# Reading a Nanobody Interface on a Universal Stress Protein

The target is a universal stress protein from the bacterium Algoriphagus, possibly just one domain of it. The binder is a nanobody, a single antibody domain that reaches its target mainly through three loops, CDR1, CDR2 and CDR3. Every structure and every binding outcome below is computed; none has been measured.

Target sequence: MYQKIALAIAFSPRIEALISETKRLVELFESELILIHVGKKTDELVQKLEGLVENAQLPKDRTKIIWKEGKPGKMILEACRDEKVDLLVAGALKMKVF

Starting nanobody sequence: QVQLQESGGGLVQAGGSLRLSCAASGSTFSSYTMGWYRQAPGKQRELLASIIYDGSADYADSVKDRFTISRDNAKNTVYLQINSLKPEDTAVYYCNSRDPDNIFDPEEYWGQGTQVTVSS

A model of the two together, with the target as the first chain:
Amino acid sequence: MYQKIALAIAFSPRIEALISETKRLVELFESELILIHVGKKTDELVQKLEGLVENAQLPKDRTKIIWKEGKPGKMILEACRDEKVDLLVAGALKMKVF
Amino acid sequence: QVQLQESGGGLVQAGGSLRLSCAASGSTFSSYTMGWYRQAPGKQRELLASIIYDGSADYADSVKDRFTISRDNAKNTVYLQINSLKPEDTAVYYCNSRDPDNIFDPEEYWGQGTQVTVSS
Repeated sequence: MYQKIALAIAFSPRIEALISETKRLVELFESELILIHVGKKTDELVQKLEGLVENAQLPKDRTKIIWKEGKPGKMILEACRDEKVDLLVAGALKMKVF
Repeated sequence: QVQLQESGGGLVQAGGSLRLSCAASGSTFSSYTMGWYRQAPGKQRELLASIIYDGSADYADSVKDRFTISRDNAKNTVYLQINSLKPEDTAVYYCNSRDPDNIFDPEEYWGQGTQVTVSS
């Protein structure tokens, strides 16, 4: 089963829906959750992302946030390899099984 | 597909201000991440400011206190207010657009640029 699920997060209008659907998968499989964002790490965006985690009631004890800079596709896949992710969820609920 | 057109550049005295505009056409503007870049002759293009769908903005440290990005989703337009201009701000200013959700086939769209020239 999927022990580690990653969610590739972009700041788009779909972010809350994507988090909600990923939460259902995390609960179903009792997974660790890795949130991956590619972009400049700023205090404002960190607070925004932490607020989204809190508001969605994601399991903080099993949720890790990874910030990367670079080309999004490359950096997301690199983070997935490094963290040994089983399932990647990205925009529009696209999923990649590893 | 997005087409971007910058305007509002020109010649301005040091200490002056300009408001740059970028009109977008084609695809949905309101969900896209928009940005402003500049490129001076012989230098690399640098990111100045970006703004996400809900109006949250980020700035390069070099311009944070003088530049303000904003967007008007009803008019499909992003703005850059550039204040307290210095001769070193002389550059071509470019508008950029991208779909933040398209991580595996990223397309960026660029305008043709608008010249800003700051004289002493």

Residues are numbered sequentially along each chain. In the starting model, the nanobody sits over a patch with two characters. One side is greasy: A8, L88 and A90 on target strands, beside P72, I76 and L77 on a helix. The binder's CDR3 covers it with I103 and F104. The other side is more mixed: the target loop from I9 to P13, then K40, T42, E44, L45 and K48.

CDR2 covers much of this second side. Its I52 lies against F11 and K48, Y53 rests on F11, S12 and P13, D54 forms a salt bridge with K48, and D58 touches T42. From CDR1, S31 meets P13. Back in CDR3, P100 touches S12, while D101 hydrogen-bonds to S12 and pairs its negative charge with the positive R14.

Each round below changes the working design, meaning the best-ranked version so far. A mutation is carried forward only if the prediction ranks it higher.

## Round 1: S to Y at position 56

The mutation is S to Y at position 56, in CDR2. If it were made, binding to the target would probably be improved, so Y56 joins the working design.

The small S56 only grazes the target's E44 and K48. Y56 lies against E44 and L45 and hydrogen-bonds to T42. A plausible reason for the predicted gain is that tyrosine offers both a broad ring and a polar hydroxyl to a mixed surface. Elsewhere, D58 now forms a salt bridge with K40, and F104 reaches I76.

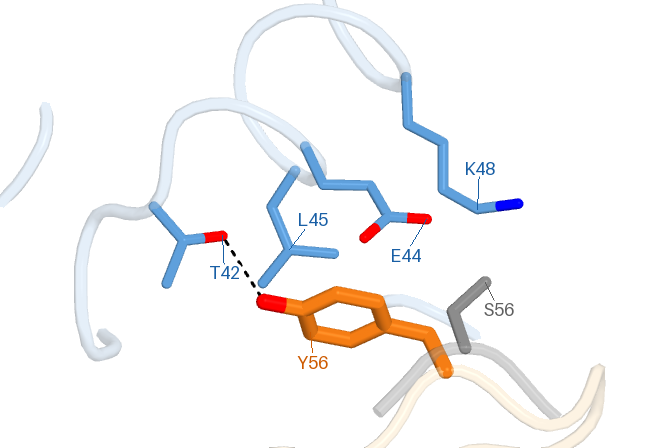
S to Y at position 56, with the old side chain in gray, the new one in orange and target residues T42, E44, L45 and K48 in blue. In every panel, a dashed line is a polar contact in that particular model; a bond that most other predictions lack is treated as absent in the text.

## Round 2: D to N at position 54

This mutation is D to N at position 54, also in CDR2. The model expects it to destabilize the complex with the target, and the working design keeps D54.

D54 holds a salt bridge with the target's K48. Asparagine is similar in size but carries no charge, so losing that attraction may explain the predicted drop. The model does not place N54 reliably, so its new contacts cannot be read.

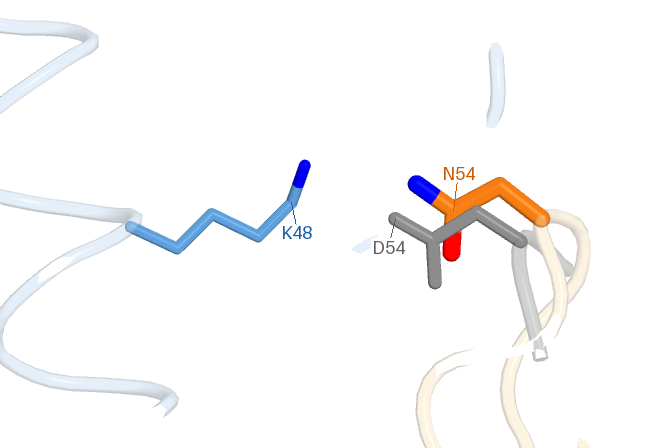
D to N at position 54, shown with target residue K48.

## Round 3: D to E at 54, P to V at 100, I to Y at 103

Three mutations arrive together: D to E at position 54, P to V at position 100 and I to Y at position 103. The interaction made by this variant is predicted to lose a great deal of strength against the working design, which stays unchanged.

Before the change, D54 pairs with K48, P100 touches F11 and S12, and I103 sits against A8 and I76. One possible contributor is Y103, which brings a polar hydroxyl towards a greasy part of the target. With no dependable pose for the new side chains, the loss cannot be pinned on any one of them.

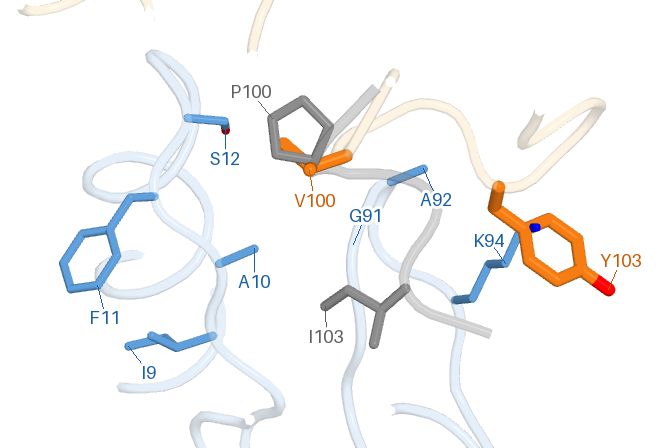
P to V at position 100 and I to Y at position 103, laid onto the earlier design's pose, with target residues I9, A10, F11, S12, G91, A92 and K94.

## Round 4: Y to D at 53, D to E at 54, Y to P at 56

This round rewrites a stretch of CDR2: Y to D at position 53, D to E at position 54 and Y to P at position 56. After these mutations, the binder likely binds far more loosely, and none is kept.

In the working design, Y53 covers F11, S12 and P13, D54 pairs with K48, and Y56 touches E44 and L45 while hydrogen-bonding to T42. The variant removes two aromatic rings at once, which may account for much of the predicted loss. The replacements have no trustworthy placement, and their effects cannot be separated.

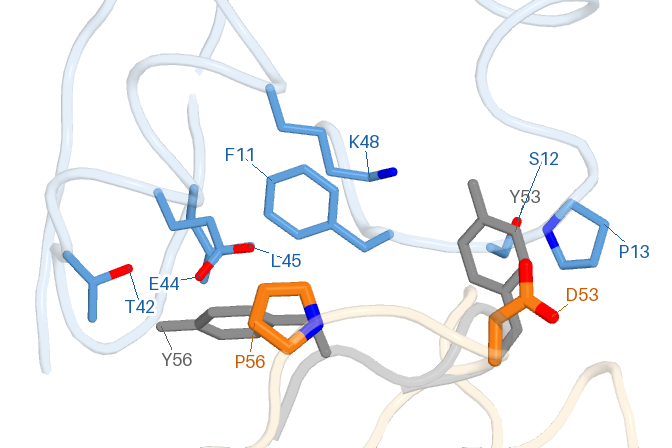
Y to D at position 53 and Y to P at position 56, laid onto the earlier design's pose, with target residues F11, S12, P13, T42, E44, L45 and K48.

## Round 5: S to N at 31, D to G at 54, Y to D at 56

Here the mutations are S to N at position 31 in CDR1, with D to G at position 54 and Y to D at position 56 in CDR2. If the binder is given all three, it will likely bind the target much worse. The working design stands.

S31 touches P13, D54 holds K48, and Y56 spans T42, E44 and L45. Glycine has no side chain with which to hold K48, and D56 would put a negative charge near the negative E44. Either could contribute to the predicted loss, but the new side chains are not confidently modelled, and the trio was tried only as a set.

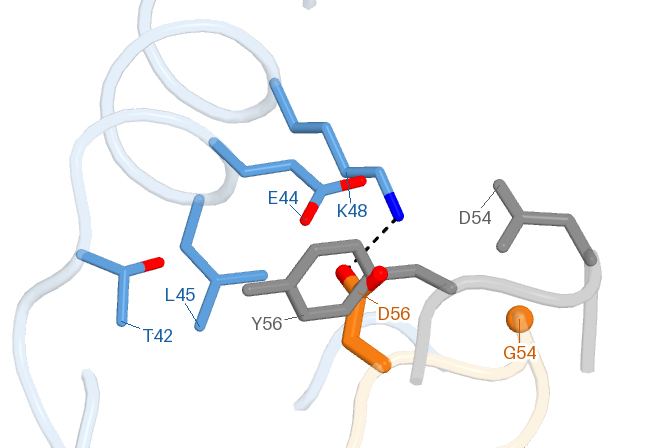
Y to D at position 56 and D to G at position 54, with target residues T42, E44, L45 and K48.

## Round 6: Y to S at 53, Y to G at 56, F to S at 104

The mutations are Y to S at position 53, Y to G at position 56 and F to S at position 104. The binder bearing them is predicted to stick to the target far worse than the working design, so all three are dropped.

All three positions lose an aromatic side chain. Y53 and Y56 cover the mixed side of the patch, while F104 lies against I76, L77, L88 and A90 on the greasy side. Small residues cannot fill the same space, a likely reason for the predicted loss. How it divides among the three remains unknown, as the model is unsure where the new residues sit.

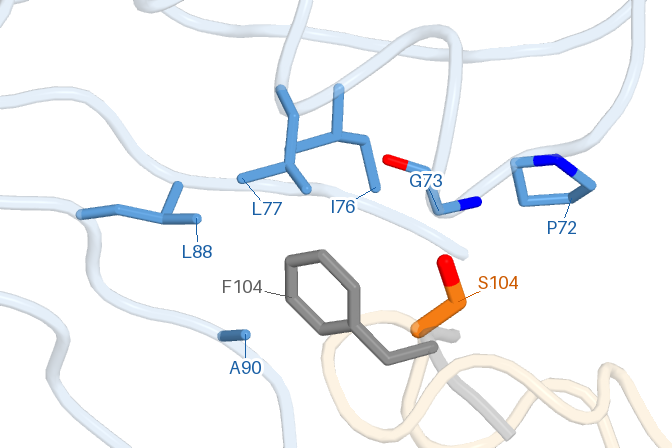
F to S at position 104, with target residues P72, G73, I76, L77, L88 and A90.

## Round 7: S to N at 31, Y to N at 53, D to R at 101

This set combines S to N at position 31, Y to N at position 53 and D to R at position 101. With these mutations, binding would probably be badly compromised, and the working design is retained.

S31 touches P13, Y53 covers F11, S12 and P13, and D101 hydrogen-bonds to S12 and forms a salt bridge with R14. Replacing D101 with arginine sets positive against positive near R14, which may be part of the problem. No clear pose emerges for the new residues, so the other two mutations may matter as well.

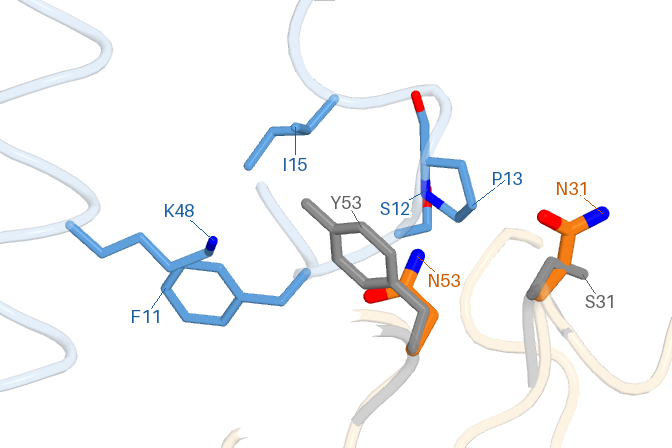
Y to N at position 53 and S to N at position 31, laid onto the earlier design's pose, with target residues F11, S12, P13, I15 and K48.

## Round 8: I to F at position 103

The mutation is I to F at position 103, in CDR3. It is predicted to stabilize the complex with the target by a large margin, and F103 enters the working design.

I103 touches A8 and I76. F103 keeps both and adds I9, A10, P72 and A90, along with a hydrogen bond between its backbone and that of G73. The larger, wholly nonpolar ring probably covers more of this greasy surface. There is a small cost nearby: P100 lets go of F11, and F104 lets go of A90.

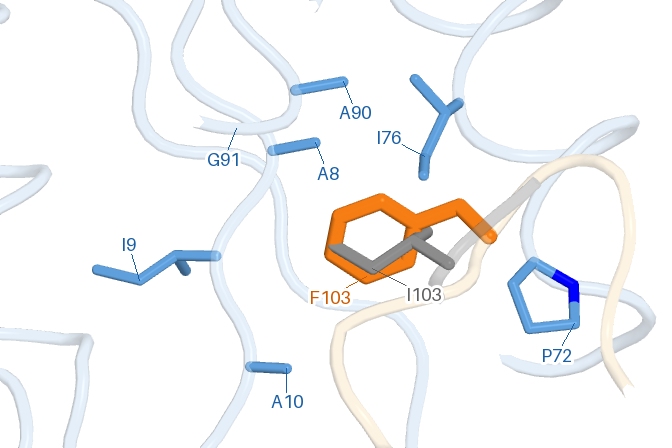
I to F at position 103, with target residues A8, I9, A10, P72, I76, A90 and G91.

## Round 9: D to Y at position 101

This round makes a single mutation, D to Y at position 101. The interaction made by the variant is predicted to be much weaker than that of the working design, which keeps D101.

D101 hydrogen-bonds to S12 and both touches and pairs charges with R14. Tyrosine is bulkier and lacks the negative charge that R14 attracts, a reasonable explanation for the predicted loss. Where Y101 itself would settle is unclear.

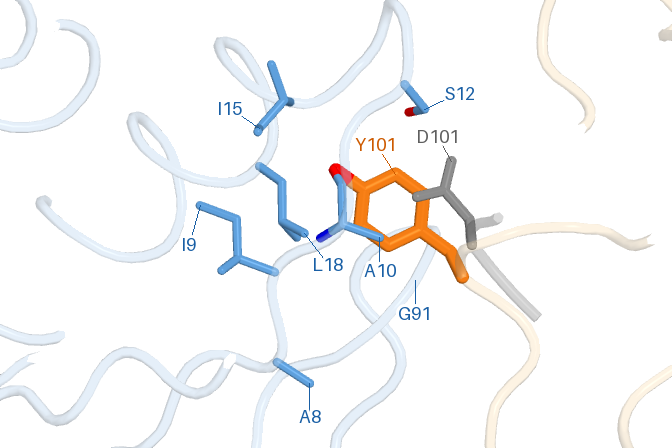
D to Y at position 101, with target residues A8, I9, A10, S12, I15, L18 and G91.

## Round 10: Y to Q at position 53

The mutation is Y to Q at position 53, in CDR2. After it, the binder likely binds much more loosely, and Y53 stays.

Q53 still meets S12 and P13 but no longer reaches F11. Glutamine is polar and has no ring, so it is probably a poor substitute for tyrosine beside that phenylalanine. Nearby, D58 also gives up its close packing against K40.

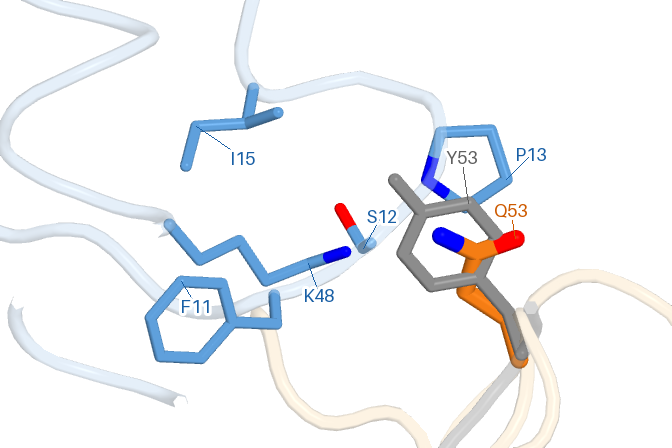
Y to Q at position 53, with target residues F11, S12, P13, I15 and K48.

## Round 11: Y to D at 53, D to E at 101, N to R at 102

Three mutations are combined: Y to D at position 53, D to E at position 101 and N to R at position 102. If the binder is given this set, it will likely bind the target far worse. Nothing carries forward.

Y53 covers F11, S12 and P13, and D101 engages S12 and R14, whereas N102 only brushes K94. Losing the ring at position 53 is one likely contributor. E101 keeps the negative charge but is longer, and R102 brings a positive charge towards the positive K94. None of the three is placed with confidence, so their shares stay open.

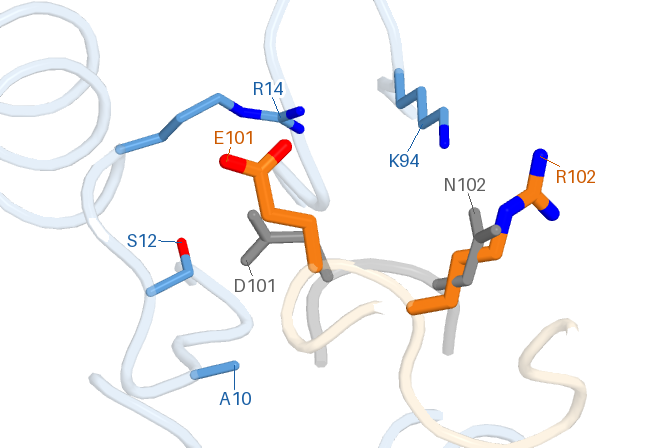
D to E at position 101 and N to R at position 102, laid onto the earlier design's pose, with target residues A10, S12, R14 and K94.

## Round 12: S to R at position 31

The mutation is S to R at position 31, in CDR1. The binder bearing it is predicted to stick to the target about as well as the working design, which therefore keeps S31.

R31 still touches P13 and now also reaches R14. Both arginines are positive, so repulsion may cancel whatever the extra contact offers.

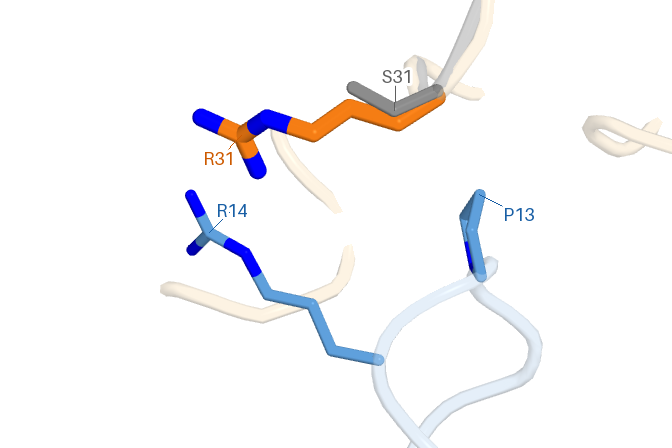
S to R at position 31, with target residues P13 and R14.

## Round 13: S to G at 31, T to D at 33, D to F at 54

The mutations are S to G at position 31 and T to D at position 33, both in CDR1, with D to F at position 54 in CDR2. Made together, they would probably improve binding, and all three enter the working design.

G31 nearly loses touch with P13, and position 33 only skims F11 before and after. The clearest change is at position 54: the salt bridge with K48 goes, but F54 lies against both F11 and K48. Its aromatic contact with F11 may repay the lost charge pairing, though the three mutations were not tested apart.

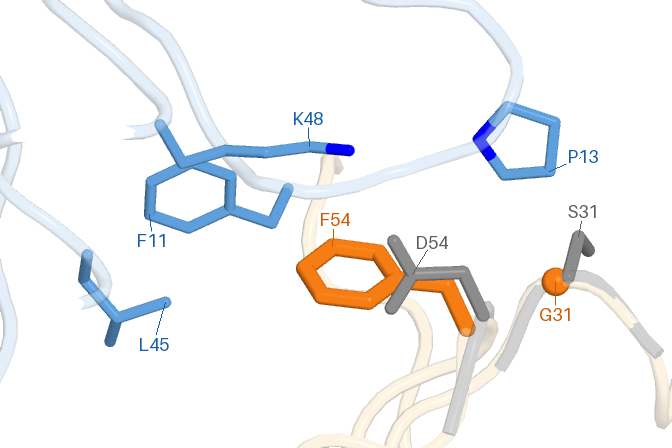
D to F at position 54 and S to G at position 31, with target residues F11, P13, L45 and K48.

## Round 14: T to I at position 28

This mutation is T to I at position 28, in CDR1. It is predicted to leave the complex with the target essentially unchanged, and T28 remains.

Neither side chain makes a lasting contact with the target, which fits the flat prediction.

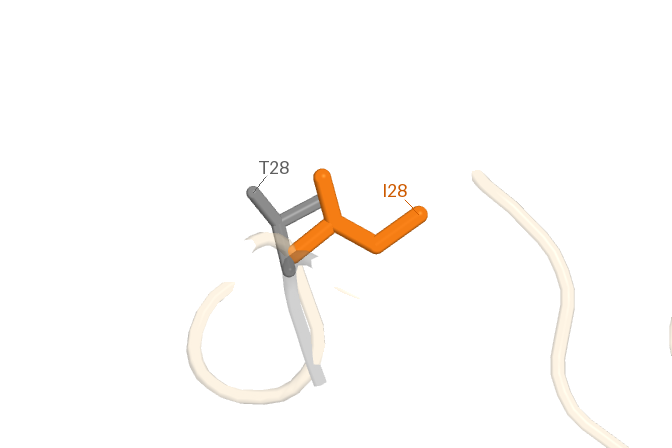
T to I at position 28, where no target residue is close enough to be drawn.

## Round 15: F to Y at position 104

The mutation is F to Y at position 104, in CDR3. The variant's interaction is predicted to lose strength against the working design, so F104 stays.

F104 lies against G73, I76, L77 and L88; Y104 keeps only G73. The added hydroxyl is polar, and probably suits this greasy surface poorly. P100 regains contact with S12, evidently without making up the predicted difference.

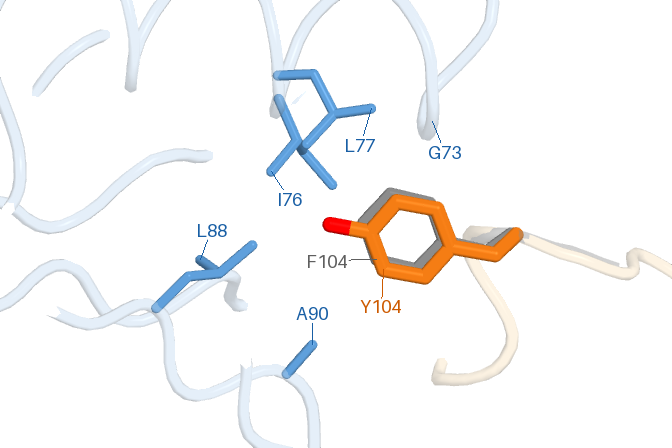
F to Y at position 104, with target residues G73, I76, L77, L88 and A90.

## Round 16: E to D at position 108

The mutation is E to D at position 108, in CDR3. After it, the binder likely binds about as before, and E108 is kept.

Both residues are negative, and neither holds a steady contact with the target. P100 picks up S12 here too, with no clear predicted benefit.

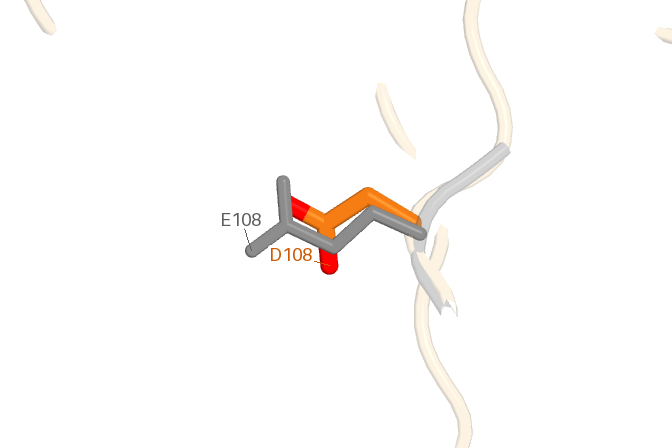
E to D at position 108, where no target residue is close enough to be drawn.

## The final design

The best design is the working design from Round 13, carrying Y56, F103, G31, D33 and F54. It is predicted to bind far better than the starting nanobody, although its modelled interface is only moderately confident.

Final nanobody sequence: QVQLQESGGGLVQAGGSLRLSCAASGSTFSGYDMGWYRQAPGKQRELLASIIYFGYADYADSVKDRFTISRDNAKNTVYLQINSLKPEDTAVYYCNSRDPDNFFDPEEYWGQGTQVTVSS

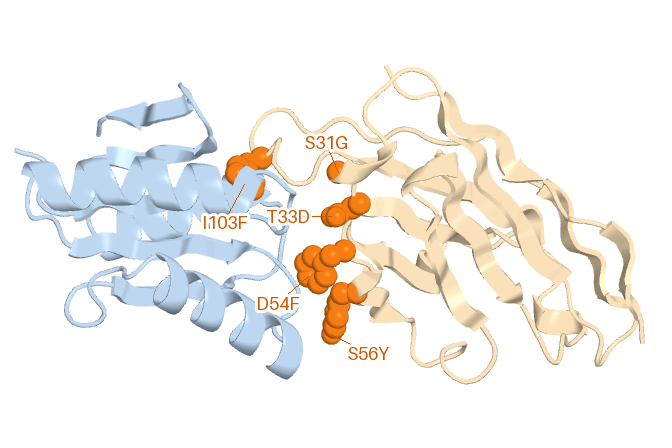
The whole final complex, with the target in pale blue, the binder in pale orange and the side chains that differ from the start as orange spheres.

## What this target wants from a binder

The predictions favor large, nonpolar aromatics on the greasy side. Phenylalanine at binder position 103 covers A8, I9, A10, P72, I76 and A90, and phenylalanine at 104 covers I76, L77 and L88. A hydroxyl looks unwelcome here: tyrosine at 104 is predicted to weaken binding on its own, while tyrosine at 103 was tried only within a losing set.

Across the mixed side, they favor tyrosine at 53, over F11, S12 and P13. Glutamine alone costs a lot there, and every set that replaced this tyrosine also fared badly. Tyrosine at 56 suits T42, E44 and L45; proline, aspartate and glycine appeared only in losing combinations.

Charge matters most clearly at position 101, where aspartate answers R14 and hydrogen-bonds to S12. Tyrosine is predicted to do much worse, and arginine and glutamate each failed in company, so a negative charge alone may not be enough. Position 54 is more flexible: aspartate can pair with K48, and phenylalanine can lie against F11 and K48, but asparagine satisfies neither pattern.

Position 31 appears forgiving, since arginine changes little and glycine sits in a winning set. The single changes tried at 28 and 108, away from the target, also make little predicted difference. The predictions therefore favor keeping the aromatic cover and the aspartate facing R14, and avoiding small or polar replacements where the target is greasy.